# Designing a minibinder for 6-carboxy-5,6,7,8-tetrahydropterin synthase

The target is bacterial 6-carboxy-5,6,7,8-tetrahydropterin synthase.

Target sequence: MFELMVETSFSAAHRLKVGNKKCENLHGHNWKVQLFLSANELNKAGIVLDFKEAKRRLKKVAEPLDHSYLNELPFFKKIGPTSENIAGYLYQKLKVLFAKNKKIKINKVTVWESEGSTASYFS

Starting binder sequence: MSLEEELQELLEEYMKEIGKILGDSPFFAEMVYDEDEDGKSLVFAFAYASEKKVIFSDLEIYSKDLSDEEILEIFEKHLESVLEKVEQ

Folding the sequences together gives this model.
């Protein structure tokens, strides 16, 4: 089995209510997103998928989040845009974008809110 | 009617029911069907979040051997599972 990782980043602000009044302020982050793919087989070129293509798709699902206030995005209006919810959301969007790559599985999506602090979603 | 058309109708039926329950609450639901020399594939992804609950659910079918009826049955059972989670 082979595993690939590609990553991108986006800049976005969010506001969270987690029972701590300090968390009610607007916070901006440079978010990092990692996509982990796996396959049992290589294609005729001897690769799972071109890294440039995998990264392009990751950037495509992250693009609507870039330079945004996440709380105003439709999906996040009724729930805080936590690293966990961002990871789950991006995972489901990527699932669709990789649907025609029948031999490739999405293992997980990892979201970095800051260095040393991540949340991952996997199905 | 083609398998893809039947799958789309089934999706629309269930998303209509889910939409009645969720009202104005946003959710993401998409299906991709494909068939080629490698076989049939169906991918479905669902995401919903509110203060009450968060649902992330997906289905993948890749098969050379499953019949159209078997694929429809698997998809319908999955959609029923999503609907049950929304109703809880």
């Amino acid at each position: 089995m082979f595993e690939l990782m590609v990553e991108t980043s986006f800049s976005a602000a969010h506001r969270l209510k987690v029972g701590n009044k300090k968390c009610e302020n607007l916070h901006g982050h440079n978010w990092k997103v990692q996509l982990f793919l796996s396959a049992n087989e290589l294609n005729k070129a001897g690769i799972v998928l071109d890294f440039k293509e995998a990264k392009r798709r990751l950037k495509k699902v992250a693009e609507p989040l870039d330079h945004s206030y996440l709380n105003e995005l439709p999906f996040f209006k009724k729930i805080g845009p936590t690293s966990e919810n961002i990871a789950g959301y991006l995972y489901q969007k990527l699932k669709v974008l990789f649907a025609k790559n029948k031999k490739i599985k999405i293992n997980k999506v990892t979201v970095w809110e800051s260095e040393g602090s991540t949340a991952s979603y996997f199905s | 009617m083609s398998l893809e058309e039947e799958l789309q109708e089934l999706l629309e039926e269930y998303m209509k029911e889910i939409g009645k329950i969720l009202g104005d609450s946003p959710f993401f639901a998409e299906m991709v069907y494909d068939e080629d020399e490698d076989g049939k594939s169906l991918v479905f992804a669902f995401a919903y979040a509110s203060e009450k609950k968060v649902i992330f659910s997906d289905l993948e079918i890749y098969s050379k051997d499953l019949s159209d009826e078997e694929i429809l049955e698997i998809f319908e059972k999955h959609l029923e599972s999503v609907l049950e989670k929304v109703e809880q």

However plausible they look, all structures and binding effects here are computed, not measured.

Variant 1. Does E30Q+V32T weaken the starting design's binding? Result: yes, the predicted loss is large. On the binder's first strand, E30 rests against target V96, and V32 against target A99 and K100. With a charge removed from one position and a hydroxyl added at the other, the binder cannot be placed reliably. Threonine may suit a nonpolar contact poorly, though either replacement could be responsible.

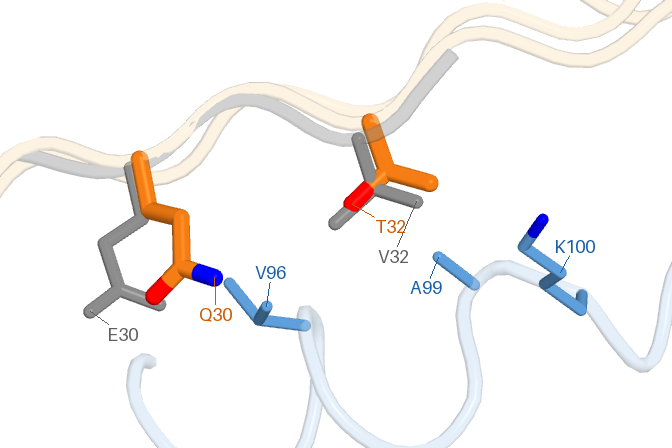
V32T and E30Q near target V96, A99 and K100, with old side chains gray, new ones orange and target residues blue. In every panel, a dashed line is a polar contact in that particular model; the text follows the consensus of the predictions, so the two can differ.

Variant 2. Is the interaction likely to be reinforced by Q8N+D58S? Result: no, it is likely undermined. Binder position 8, in the first helix, has no lasting target contact either way. D58, on the third strand, hydrogen-bonds to target Q92 and S123 and forms a salt bridge with K95. Short, neutral serine merely touches K95, so the lost polar bonds are the probable cost.

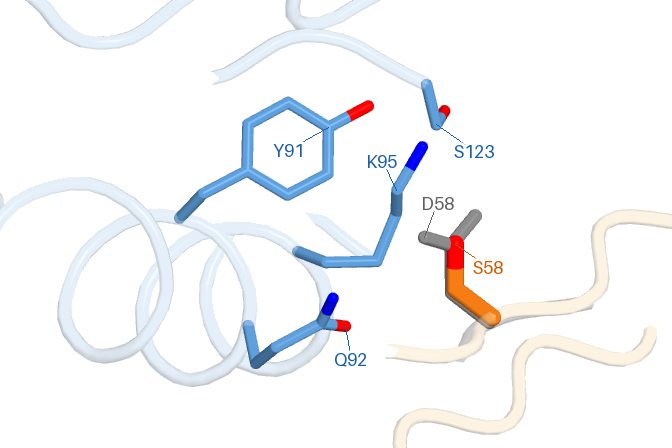
D58S beside target Y91, Q92, K95 and S123.

Variant 3. After F28L+D38N, does the binder hold the target more or less avidly? Result: less avidly, the prediction suggests. The binder's F28, on the first strand, spans target Q92, K93 and V96, but the smaller leucine misses V96. Binder A45 also loses target K95. In a loop, D38N removes a negative charge that grazed target K102. Reduced packing and weaker charge attraction may both contribute.

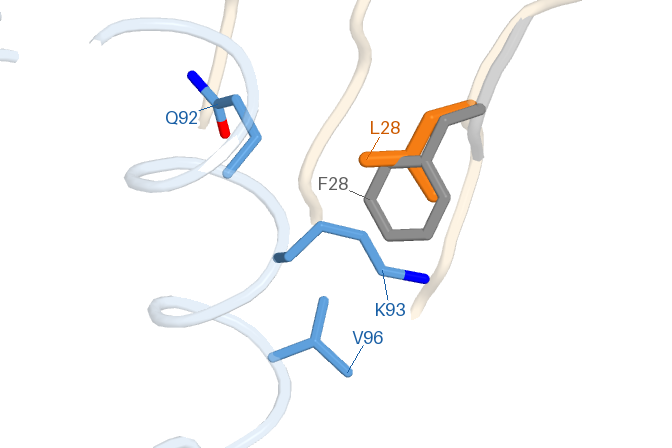
F28L beside target Q92, K93 and V96.

Variant 4. Would A47K+E60M disrupt binding? Result: yes, predicted binding is severely disrupted. No dependable bound arrangement emerges. In the incumbent, the best design so far, A47 on the binder's second strand nestles against target F75 and Q92, while E60 on the third pairs with target K95. Lysine could crowd the first site, and uncharged methionine cannot form the salt bridge at the second.

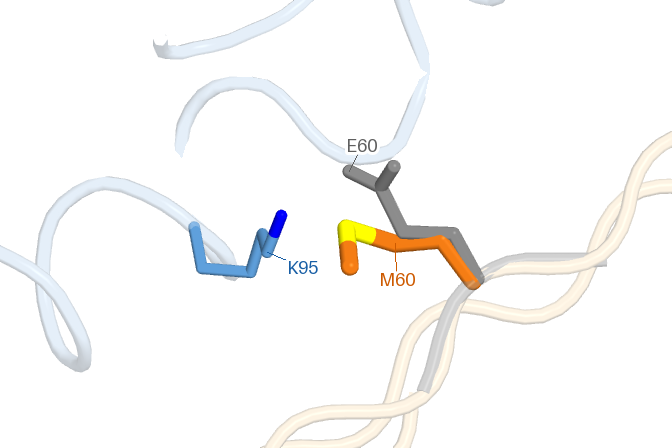
E60M near target K95, with the variant overlaid on the earlier design's pose.

Variant 5. Following A47I+A49D, how does the binder compare with the incumbent? Result: it is predicted to bind far worse. Both second-strand alanines touch target F75, and neither replacement does. I47 meets target Y89 and Q92, while D49 puts a charge against nonpolar I79. The binder shifts, and its F56 loses a backbone hydrogen bond to target Y121. This patch seems intolerant of added bulk, charge or both.

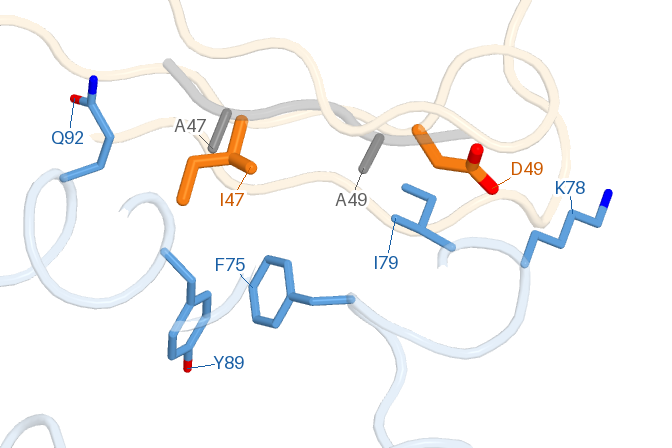
A49D and A47I among target F75, K78, I79, Y89 and Q92.

Variant 6. Does K53G+V54A weaken binding? Result: no, it strengthens predicted binding, and this variant becomes the incumbent. The binder's loop residue K53 has no consistent target contact, and V54, on the third strand, only brushes target N85. Both smaller replacements lightly touch target I79, and binder S25 gains a hydrogen bond to target K78. Trimming these side chains may let the binder settle closer.

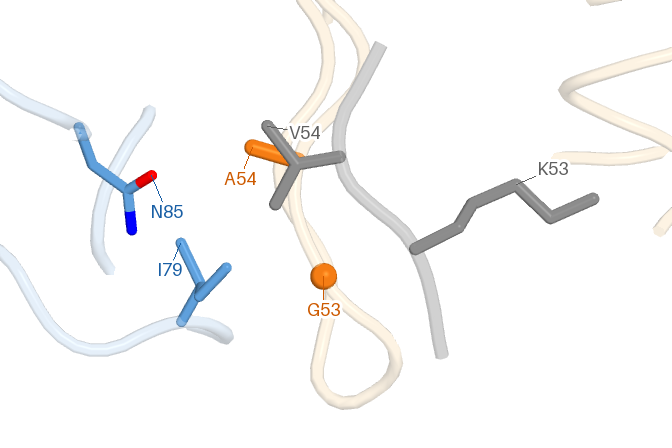
V54A and K53G near target I79 and N85.

Variant 7. Is the interaction likely to be reinforced by Y48Q+S57A? Result: no, it is likely left as is, and the incumbent stays. Binder position 48, on the second strand, skims target F75 with either side chain. Position 57, on the third, keeps a faint contact with target Q92 and loses one with Y121. Such marginal involvement may explain the tolerance.

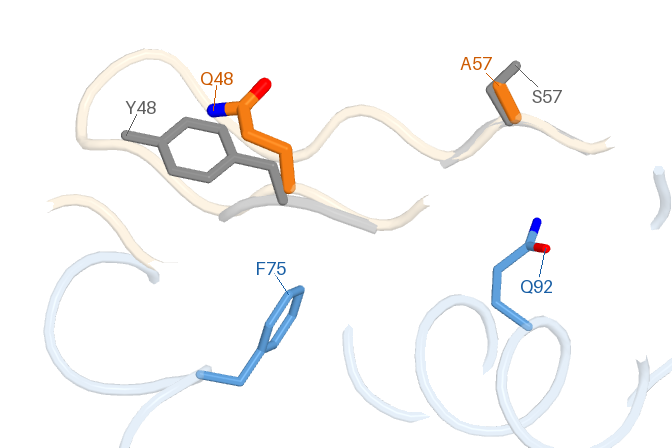
S57A and Y48Q near target F75 and Q92.

Variant 8. After F28L+S50Q, does the binder hold the target more or less avidly? Result: apparently neither, as predicted binding is about the same, and neither replacement is kept. Binder L28 again misses target V96. In a loop, Q50 hydrogen-bonds to the target backbone at F75, K78 and I79, where serine made only glancing contact. Binder E30 gains a salt bridge to target K93, while S25 loses its bond to target K78. Gains may offset losses, or F28L may cost little by itself.

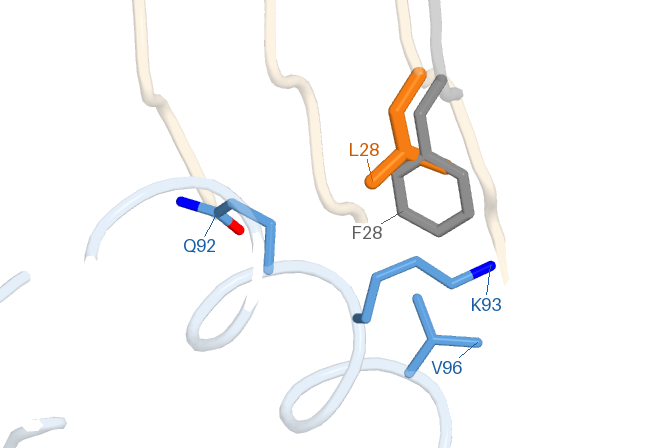
F28L alongside target Q92, K93 and V96.

Variant 9. Would E35Y+A49Y disrupt binding? Result: yes, the modelled disruption is severe. Binder position 35, on the first strand, just grazes target K102 either way. Y49 retains alanine's contacts with target F75 and I79, adds F76 and N85, and hydrogen-bonds to the N85 backbone. Binder F56, however, loses N85. The extra contacts do not explain the drop, though the ring may crowd its neighbors.

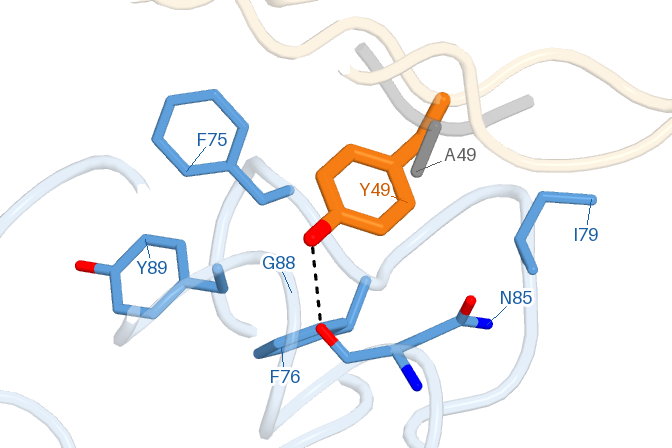
A49Y among target F75, F76, I79, N85, G88 and Y89.

Variant 10. Following S25D+S57A+E60D, how does the binder compare with the incumbent? Result: it is predicted to bind better and becomes the new incumbent. In a binder loop, D25 turns serine's hydrogen bond with target K78 into a salt bridge. D60 keeps its bridge to target K95 despite being shorter, and A57 remains peripheral. Binder D36 now leans on target K102, and D38 pairs with target K103. Better charge matching is a plausible cause, although no replacement is tested alone.

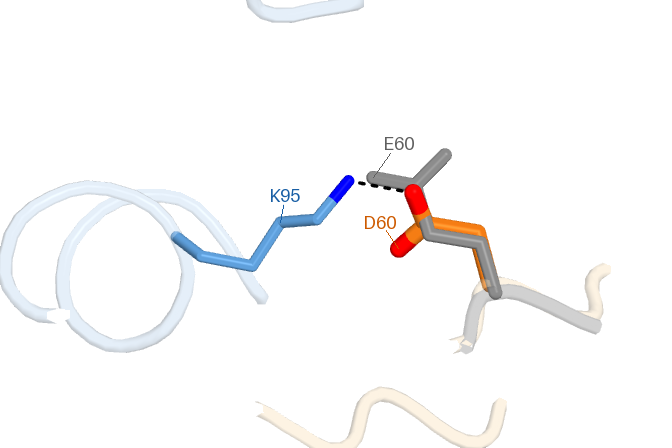
E60D beside target K95.

Variant 11. Does D25E+A47S+D60E weaken binding? Result: yes, according to the prediction. The longer acids at binder positions 25 and 60 keep their salt bridges to target K78 and K95, and S47 still touches target F75. Elsewhere, binder P26 loses F75, and the recent D36 and D38 contacts disappear. A hydroxyl may be unwelcome beside the aromatic ring, or the longer acids may alter the fit.

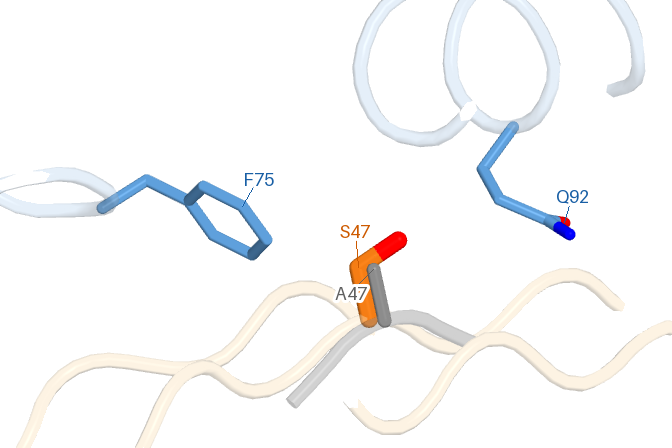
A47S near target F75 and Q92.

Variant 12. Is the interaction likely to be reinforced by A49H+Y62S? Result: no, it is likely undermined. Like tyrosine earlier, binder H49 reaches target F76 and N85 and hydrogen-bonds to the latter, but binder P26 and F56 both lose target F75. On the third strand, Y62S removes a ring that lay against target K102. Crowding at one end of the sheet and lost packing at the other could each matter.

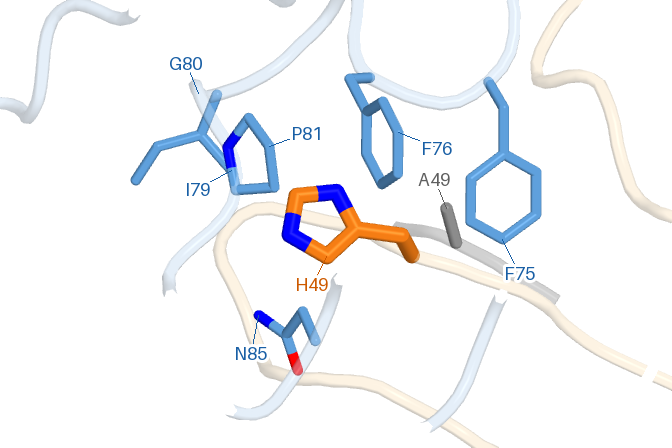
A49H among target F75, F76, I79, G80, P81 and N85.

Variant 13. After F46S+D58E, does the binder hold the target more or less avidly? Result: more avidly, the prediction suggests, making this the incumbent. On the binder's second strand, F46 hardly meets target Q92, whereas S46 makes a backbone hydrogen bond to it. The longer E58 lies against target Y91, K95, Y121 and S123 and hydrogen-bonds to Q92 and Y121, giving up aspartate's K95 salt bridge and S123 hydrogen bond. Binder F28 trades target V96 for Y89, and A54 gains target F75. This closer fit seems to outweigh the losses, which include D38's bridge to target K103.

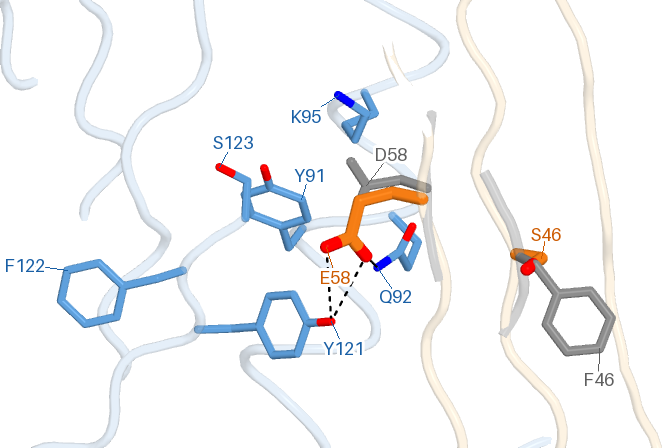
D58E and F46S near target Y91, Q92, K95, Y121, F122 and S123.

Variant 14. Would P26Y+F28E+Y33Q disrupt binding? Result: yes, predicted binding suffers. In a binder loop, Y26 keeps proline's contacts with target P74 and F75, while position 33 on the first strand loses a slight touch on target K100. E28 hydrogen-bonds to target Y89 and pairs with K93, but gives up phenylalanine's packing against Y89, Q92 and K93. Binder S46 also loses its bond to target Q92. The new polar bonds may not repay the lost nonpolar surface.

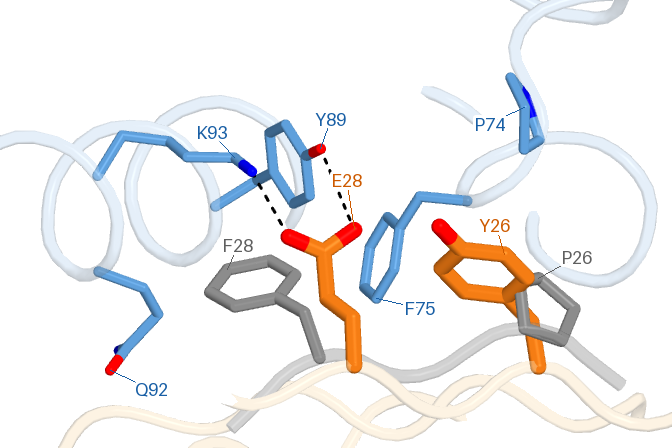
F28E and P26Y near target P74, F75, Y89, Q92 and K93.

Variant 15. Following S41D+S46N, how does the binder compare with the incumbent? Result: it is predicted to bind far worse. Both second-strand positions keep their contacts, 41 with target K102 and 46 with target Q92. Elsewhere, binder F28 swaps target Y89 for V96, A54 loses target F75, and D34 loses a salt bridge to target K100. D41 adds charge without forming a bridge of its own, but the contacts do not fully explain so large a drop.

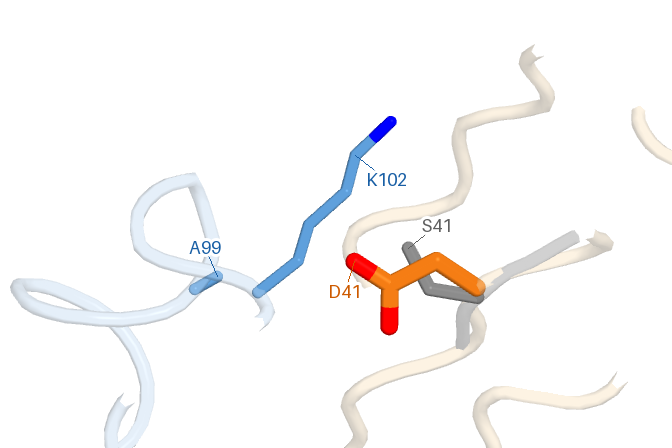
S41D near target A99 and K102.

Variant 16. Does P26E+D34L+A45E weaken binding? Result: yes, the computed loss is large. Binder position 26 leaves target P74 and F75 to pair with K78, which D25 then loses. On the first strand, L34 touches target K100 and K102 but cannot form aspartate's salt bridges. On the second, E45 adds target V96 to alanine's contacts with Q92 and K95, probably burying a charge that finds no salt bridge. Any of these could hurt.

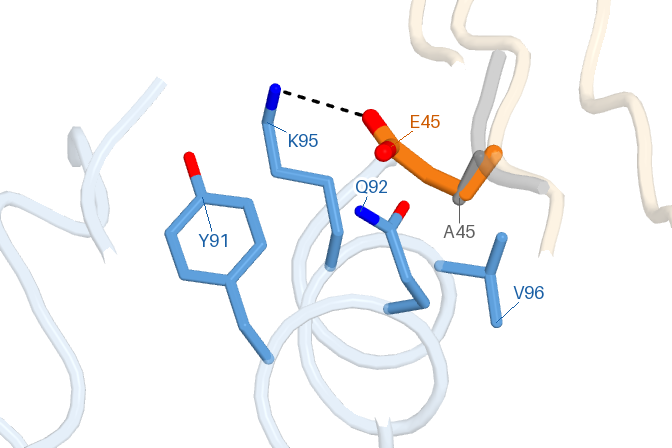
A45E beside target Y91, Q92, K95 and V96.

Variant 17. Is the interaction likely to be reinforced by E35R+A47I? Result: no, it is likely undermined severely. The binder has no credible modelled position on the target. E35R reverses a binder charge near target K102, inviting repulsion, while A47I puts a branched side chain where alanine fits against target F75. Both variants containing I47 fare badly, which suggests crowding without isolating it.

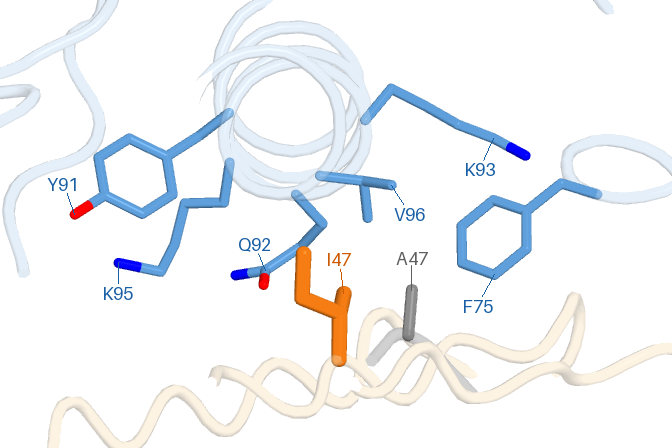
A47I near target F75, Y91, Q92, K93, K95 and V96, with the variant overlaid on the earlier design's pose.

The best design is variant 13, carrying S25D+F46S+K53G+V54A+S57A+D58E+E60D. It is predicted to bind far better than the starting design, with a confidently modelled interface.

Final binder sequence: MSLEEELQELLEEYMKEIGKILGDDPFFAEMVYDEDEDGKSLVFASAYASEKGAIFAELDIYSKDLSDEEILEIFEKHLESVLEKVEQ

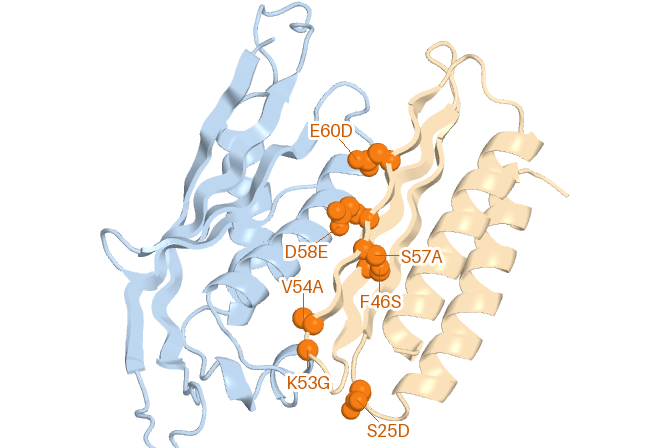
The final complex, with the target pale blue, the binder pale orange and side chains that differ from the start as orange spheres.

What does this target want from a binder? The predictions favor a three-stranded sheet with small side chains at its center: A45 against target Q92 and K95, and A47, A49 and A54 against target F75. Around them, they favor nonpolar packing, with binder P26 on target P74 and F75, F28 on Y89, Q92 and K93, V32 and V43 on A99, and F56 spanning F75 to Y121.

They also favor acids facing the target's lysines: binder D25 for K78, D34 and D36 for K102, and D60 for K95, with Y62 lying along K102. Binder position 58 does best in the design with glutamate reaching target Q92 and Y121, alongside serine at 46.

Since replacements always come in groups, the warnings are inferences. The predictions disfavor larger or more polar residues at binder positions 45, 47 and 49, even when they add contacts, as well as removing acids that pair with lysines. Extra negative charge is no general remedy, since variants adding it at 26, 28, 41, 45 or 49 all have weaker predicted binding.